Designing a nanobody against UPF0310 protein SNE_A15580

The target is the bacterial UPF0310 protein SNE_A15580: MRYWLGVVSKEHVQKGMEGGFAQVCHGKKGPLMKMVTGDGFVYYSPRVSLFGKDLCKCFTAIGTIKTGKVYQVEMTPDFHPYRIDIDYFPSQDVPIADLMDQLELTQHKSWGMQLRRGLIEICPEDFSTISKAMQL

The starting binder is a 118-residue nanobody: EVQLVESGGGLVQPGGSLRLSCAASDYIFRDFAIGWYRQAPGKGREFVAAIYPDGSTKYADSVKGRFTISRDNSKNTVYLQMNSLRAEDTAVYYCAADTESDTEPLYWGQGTQVTVSS

Here is the predicted structure of the unmutated complex.
Amino acid sequence: MRYWLGVVSKEHVQKGMEGGFAQVCHGKKGPLMKMVTGDGFVYYSPRVSLFGKDLCKCFTAIGTIKTGKVYQVEMTPDFHPYRIDIDYFPSQDVPIADLMDQLELTQHKSWGMQLRRGLIEICPEDFSTISKAMQL
Amino acid sequence: EVQLVESGGGLVQPGGSLRLSCAASDYIFRDFAIGWYRQAPGKGREFVAAIYPDGSTKYADSVKGRFTISRDNSKNTVYLQMNSLRAEDTAVYYCAADTESDTEPLYWGQGTQVTVSS
């Protein structure tokens, strides 16, 4: 079982939660192809919206990969992103600052640089820590 | 090494048009959203427009219907077509590269001056 951290704006997280899906890295297929049914999935949002000034810096959604099936949709005639379906848990947003001393992810000097990948794998212990914080 | 290069600024009369260009390195053009900010004298830097690698766009309310952002994948270039220019559009325009995975744009151009004056 693997655990995934997707990094998108809160605005995009909200759309994914409403639709029951995840879309990362501007809709690319490759990042999603590694995920399988039952894998853990959590979103982190640095900002409320891309190119916006309002910071978020929270974990903003959490769940599990539902089917593991990557599929393509047409959002506009010129934009056909790839998605994967998520069973989202009811959760509360948690500032990453509240977990800074508890996560292995945040112990690395360059952890902010790691997040710029848009999707990274995290250890089971970090997923458990984040999950507990978000469901309390 | 220079990652973003703006061009196309200049002096234009009210009601006129101007087209700005932002040439990006290959990896920036491929993986980053590219947009424009502007800074008028005595004001902070404000968002103008952005285009994502997927072609989707975002505009500030103050420029909607007058400005159009576009991208040319063959030239790794983003364009800002500015129509119906007004005096309040006078500013230094900066190209910026941004990703949802950070708290602010990562790369900035040097800026190009746009002056709208009769």

The site lies mostly on target loops. Target Leu50 and Phe51 form a hydrophobic patch, with Phe51 resting against binder Ala33, Tyr37, Phe47 and Ala50. The binder's CDR3 loop meets a more polar area that includes target Ser9, His12, Arg47 and Arg116. Numbering runs sequentially along each chain, not by an antibody scheme.

All structures and outcomes here are computed predictions, untested by experiment. Each variant makes its swaps on the template, the best design so far.

Q: Binder Asp98 in CDR3 forms a salt bridge with target Arg47 and touches target Leu50 and Phe51. Would Asp98Leu be expected to bind better or worse than the template?

A: Far worse, by prediction, so the template stays. The variant has no reliable modelled position on the target. Leucine probably leaves Arg47 without its charge partner.

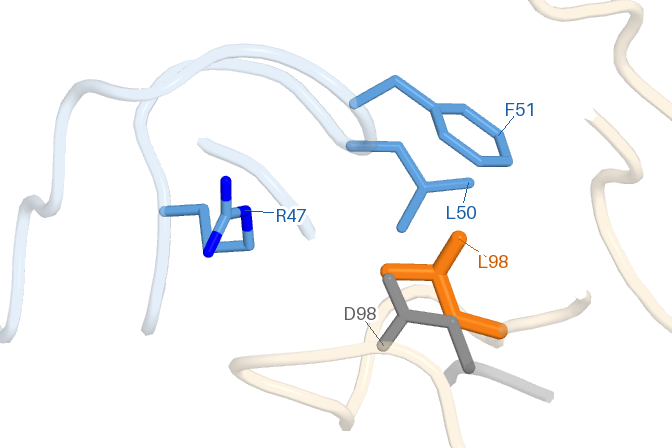
Asp98Leu, with the old side chain in gray, the new one in orange and target Arg47, Leu50 and Phe51 in blue. Only one of the repeated predictions is pictured each time, with dashes for its possible hydrogen bonds; the discussion ignores those that don't recur across predictions.

Q: Binder Lys58 in CDR2 hydrogen-bonds to target Ser49 and the target Leu50 backbone, while binder Thr103 in CDR3 touches target Leu55. Do Lys58Arg and Thr103Asp together raise predicted affinity?

A: No, predicted affinity falls sharply, and neither is kept. No dependable complex emerges, and this pair alone cannot show which swap is responsible.

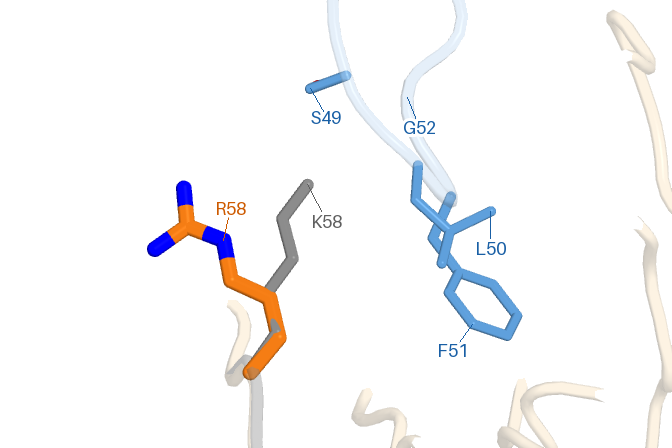
Lys58Arg overlaid on the template's pose, near target Ser49, Leu50 and Phe51.

Q: Does Thr103Asp alone, replacing the threonine beside target Leu55, hurt modelled binding?

A: Yes, modelled binding suffers, though less than with the pair, and the swap is dropped. Placement is again uncertain. Aspartate's short side chain may hold its charge too close to the hydrophobic Leu55.

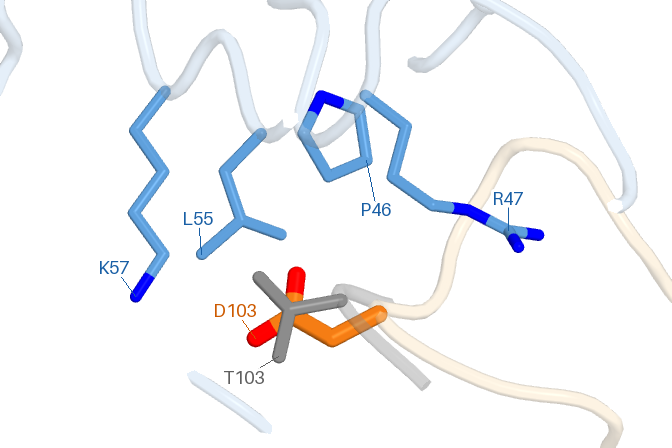
Thr103Asp with target Pro46, Arg47, Leu55 and Lys57.

Q: Binder Tyr52 in CDR2 lies against target Leu50, and binder Asp98 pairs with target Arg47. Should Tyr52Phe with Asp98Leu be avoided?

A: Yes, predicted binding drops steeply, with no trustworthy bound structure. Asp98Leu does similar damage alone, so this says little about phenylalanine at 52. The template is unchanged.

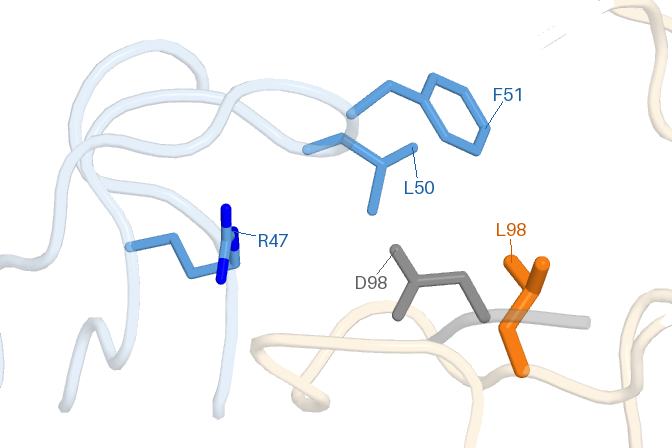
Asp98Leu in the double swap, with target Arg47, Leu50 and Phe51.

Q: Tyr52Met replaces the same binder ring next to target Leu50. Where does this variant land relative to the template?

A: Above it in the predictions, so it becomes the template. Met52 still touches Leu50, and its flexible chain may fit the hydrophobic patch more easily. The gain comes despite binder Arg30 now sitting near the similarly charged target Lys28.

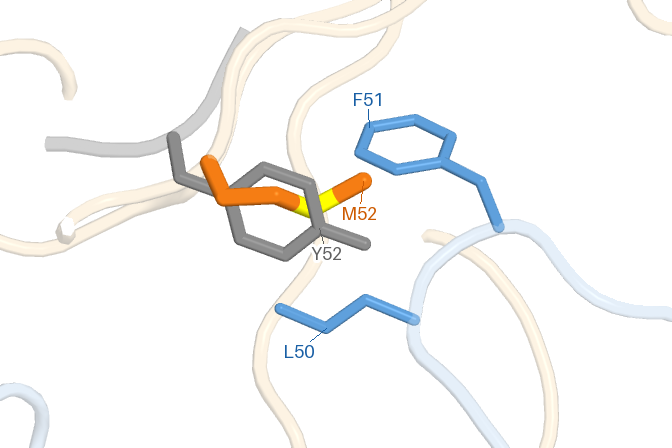
Tyr52Met beside target Leu50 and Phe51, with the earlier binder overlaid on the new pose.

Q: Binder Ala96, at the base of CDR3, only grazes target Phe51. Is predicted binding preserved, improved or reduced following Ala96Gly?

A: It is predicted to be reduced, so alanine stays. Glycine makes no consistent target contact. Binder Met52 reaches target Phe51 and binder Leu106 reaches target Arg116, but hydrogen bonds vanish from binder Asn73, Asp98 and Thr99 to target Asp78, Phe51 and Arg47, respectively. Glycine may loosen the loop and shift the interface.

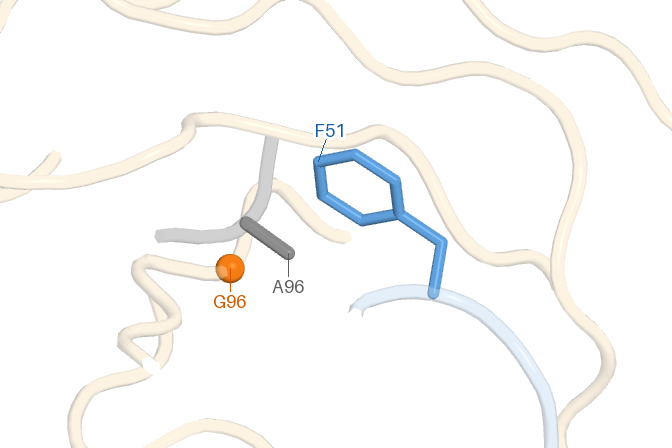
Ala96Gly with target Phe51.

Q: Binder Ser101 in CDR3 touches target Arg116 and hydrogen-bonds to its backbone. Would Ser101Glu be expected to bind better or worse than the template?

A: Better, as modelled, and it is carried forward. Glu101 lies against target Val7, Arg116 and Gly118. Binder Met52 adds contact with target Phe51 and binder Thr103 with target Pro46, while binder Glu100 loses its packing against target Ser9. The longer side chain probably fills this spot more fully, although no salt bridge appears.

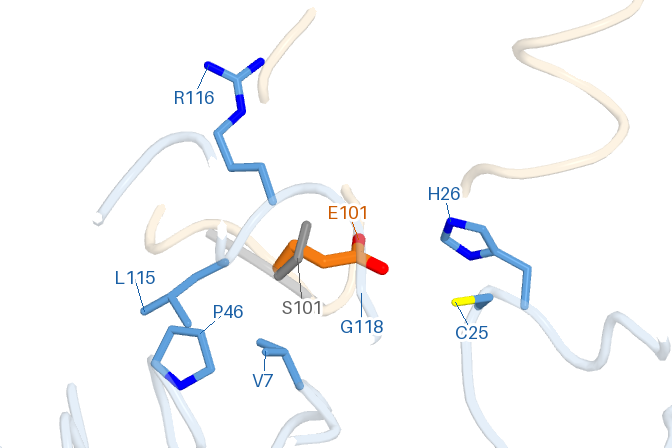
Ser101Glu among target Val7, His26, Arg116 and Gly118.

Q: Binder Pro53 in CDR2 rests on target Phe79, and the backbone of binder Thr99 in CDR3 hydrogen-bonds to target Arg47. Do Pro53Leu and Thr99Lys together raise predicted affinity?

A: Yes, predicted affinity improves, and both join the template. Leu53 keeps the Phe79 contact, Lys99 merely brushes target His26, Arg47, Leu50 and Arg116, and binder Thr103 leaves target Pro46. These contacts do not explain the gain, and neither swap can be credited alone.

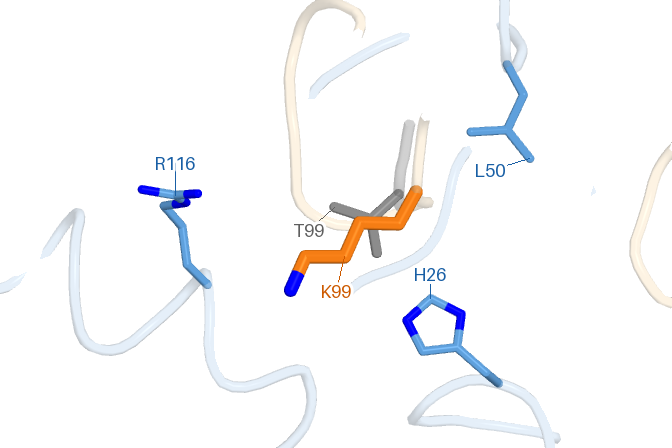
Thr99Lys with target His26, Leu50 and Arg116.

Q: Binder Lys58 now forms a salt bridge with target Glu11 and still bonds to the target Leu50 backbone. Does Lys58Tyr hurt modelled binding?

A: Yes, modelled binding suffers badly, so lysine stays. The variant cannot be placed reliably. A bulky, neutral ring probably cannot replace a slender, positive side chain here.

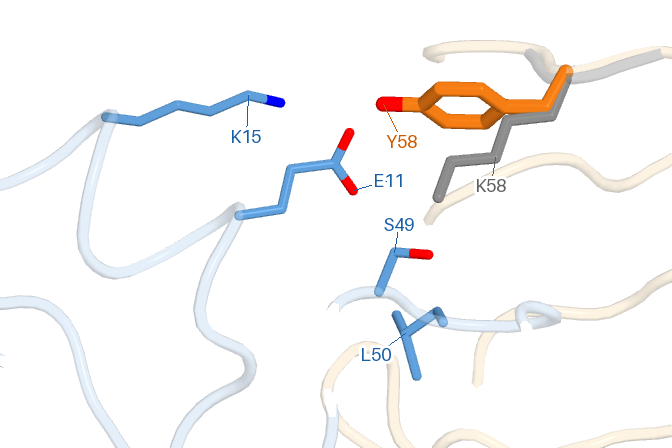
Lys58Tyr overlaid on the template's pose, near target Glu11, Lys15, Ser49 and Leu50.

Q: Binder Asp54 in CDR2 touches target Met75 and Phe79, and binder Pro105 in CDR3 touches target Phe51. Should Asp54Asn with Pro105Trp be avoided?

A: Yes, computed binding drops greatly, and both are discarded. Asn54 retains only Phe79, and Trp105 finds no lasting contact. Binder Leu53 also loses target Phe79, and binder Asn73 loses target Asp78. Lost charge at 54, added bulk at 105 or both could be responsible.

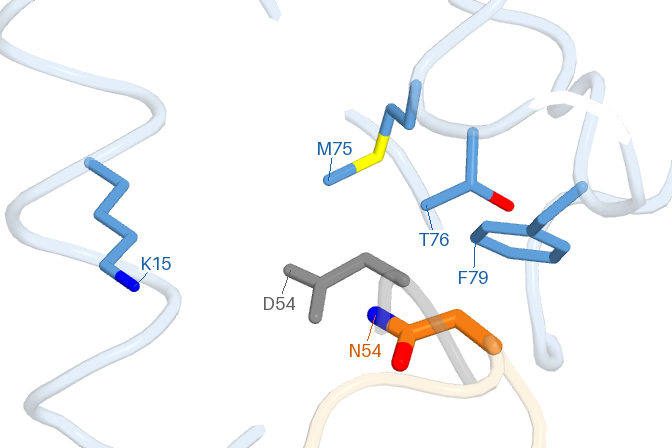
Asp54Asn with target Lys15, Met75, Thr76 and Phe79.

Q: Lys58Arg alone replaces the binder lysine that links to target Glu11 and Leu50. Where does it land relative to the template?

A: About on par in the predictions, and the template keeps lysine. Arg58 holds the Leu50 backbone hydrogen bond but lacks the salt bridge. That hydrogen bond, or positive charge generally, may matter more than pairing with Glu11.

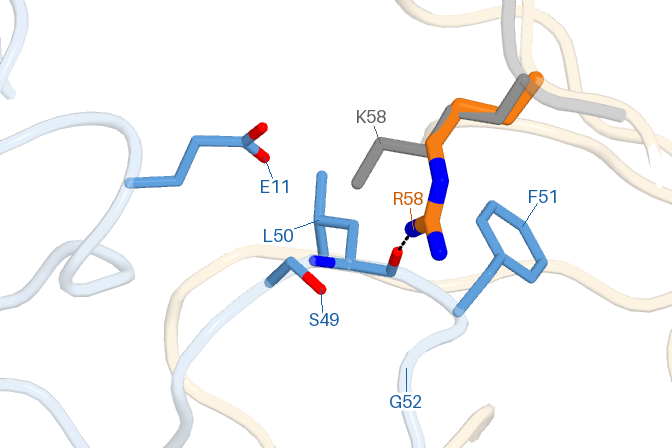
Lys58Arg with target Glu11, Ser49, Leu50 and Phe51.

Q: Binder Glu100 in CDR3 touches target Val8, His12 and Leu50 and hydrogen-bonds to target Ser9, while binder Thr103 touches target Leu55. Is predicted binding preserved, improved or reduced following Glu100Asp with Thr103Glu?

A: It is predicted to improve, and both swaps are kept. Asp100 retains those contacts and adds a hydrogen bond to His12. Glu103 keeps Leu55 and forms a salt bridge with target Lys57, perhaps reaching where the earlier aspartate could not. Either swap, or both, may supply the gain.

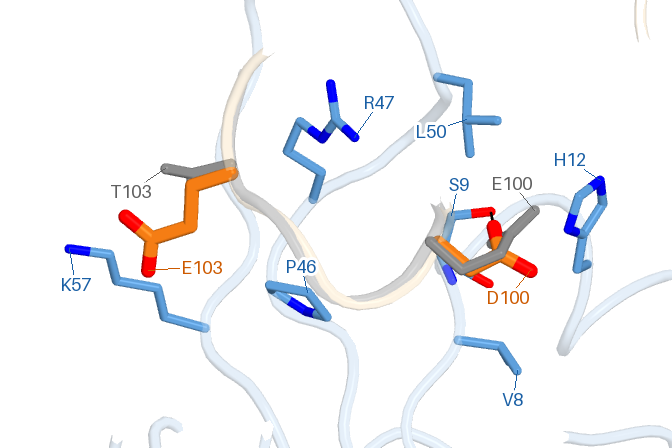
Glu100Asp and Thr103Glu with target Val8, Ser9, His12, Leu50 and Lys57.

Q: Binder Lys58 pairs with target Glu11, while binder Asp98 pairs with target Arg47 and hydrogen-bonds to the target Phe51 backbone. Would Lys58Arg with Asp98Phe be expected to bind better or worse than the template?

A: Far worse, by prediction, so the template stands. No credible complex emerges. Since Lys58Arg alone is roughly neutral on the previous template, Asp98Phe is the likelier cause, as phenylalanine can make neither polar link.

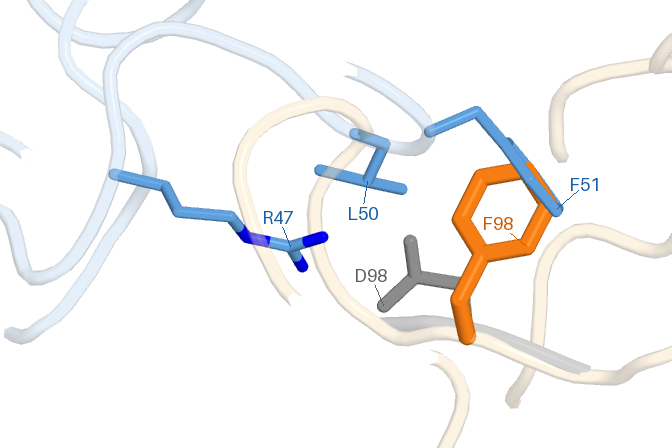
Asp98Phe overlaid on the template's pose, near target Arg47, Leu50 and Phe51.

Q: Binder Asp54 sits against target Met75 and Phe79. Does Asp54Leu raise predicted affinity?

A: No, predicted affinity falls a long way, and aspartate stays. Leu54 touches the same residues, and the binder Asp31 backbone gains a hydrogen bond to target His26, so the contacts leave the loss unexplained. Aspartate may support the CDR2 turn or supply useful charge.

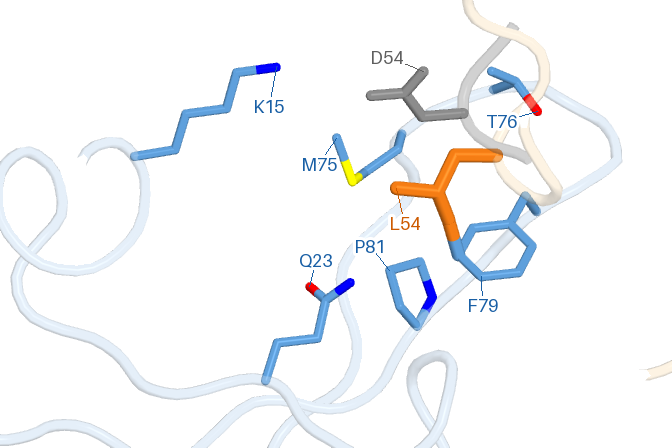
Asp54Leu with target Lys15, Met75, Thr76 and Phe79.

Q: Binder Ala50 in CDR2 lies against target Phe51. Does Ala50Ile hurt modelled binding?

A: Yes, modelled binding suffers severely, and the swap is dropped. The binder's position becomes uncertain. Branched isoleucine probably takes up space that the Phe51 ring needs.

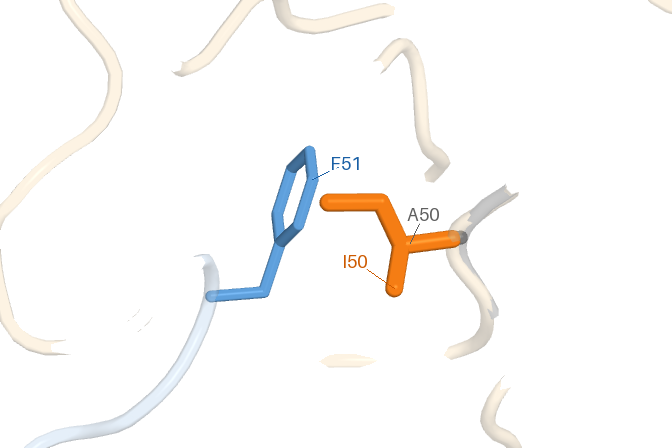
Ala50Ile overlaid on the template's pose, beside target Phe51.

The best design carries Tyr52Met, Pro53Leu, Thr99Lys, Glu100Asp, Ser101Glu and Thr103Glu. It is predicted to be far better than the start, with a confidently modelled interface.

Its sequence is: EVQLVESGGGLVQPGGSLRLSCAASDYIFRDFAIGWYRQAPGKGREFVAAIMLDGSTKYADSVKGRFTISRDNSKNTVYLQMNSLRAEDTAVYYCAADKDEDEEPLYWGQGTQVTVSS

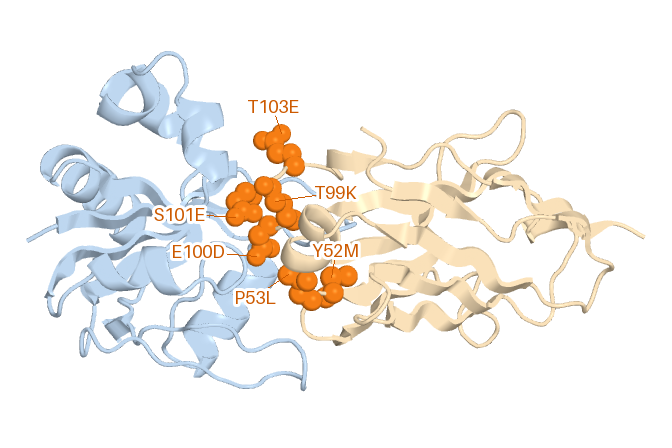
The whole final complex, with the target in pale blue, the binder in pale orange and side chains that differ from the start as orange spheres.

The predictions favor a binder that cradles target Phe51 with Ala33, Tyr37, Phe47, Ala50, Met52 and Pro105. Binder positions 50 and 96 do better with alanine than with the replacements tried, and 52 prefers methionine to tyrosine. Binder Leu53 and Asp54 cover target Phe79, while lysine or arginine at binder position 58 bonds to the target Leu50 backbone.

They also favor an acidic CDR3 with side chains of suitable length. Binder Asp98 pairs with target Arg47, binder Asp100 bonds to target Ser9 and His12, binder Glu101 lies by target Arg116 and bonds to target His26, and binder Glu103 reaches target Lys57. The gains involving binder positions 53, 99, 100 and 103 come only from paired swaps.

On the binder, the predictions argue against hydrophobic residues at 98, leucine at 54, bulk at 50, tyrosine at 58, glycine at 96, aspartate at 103, and Asn54 combined with Trp105.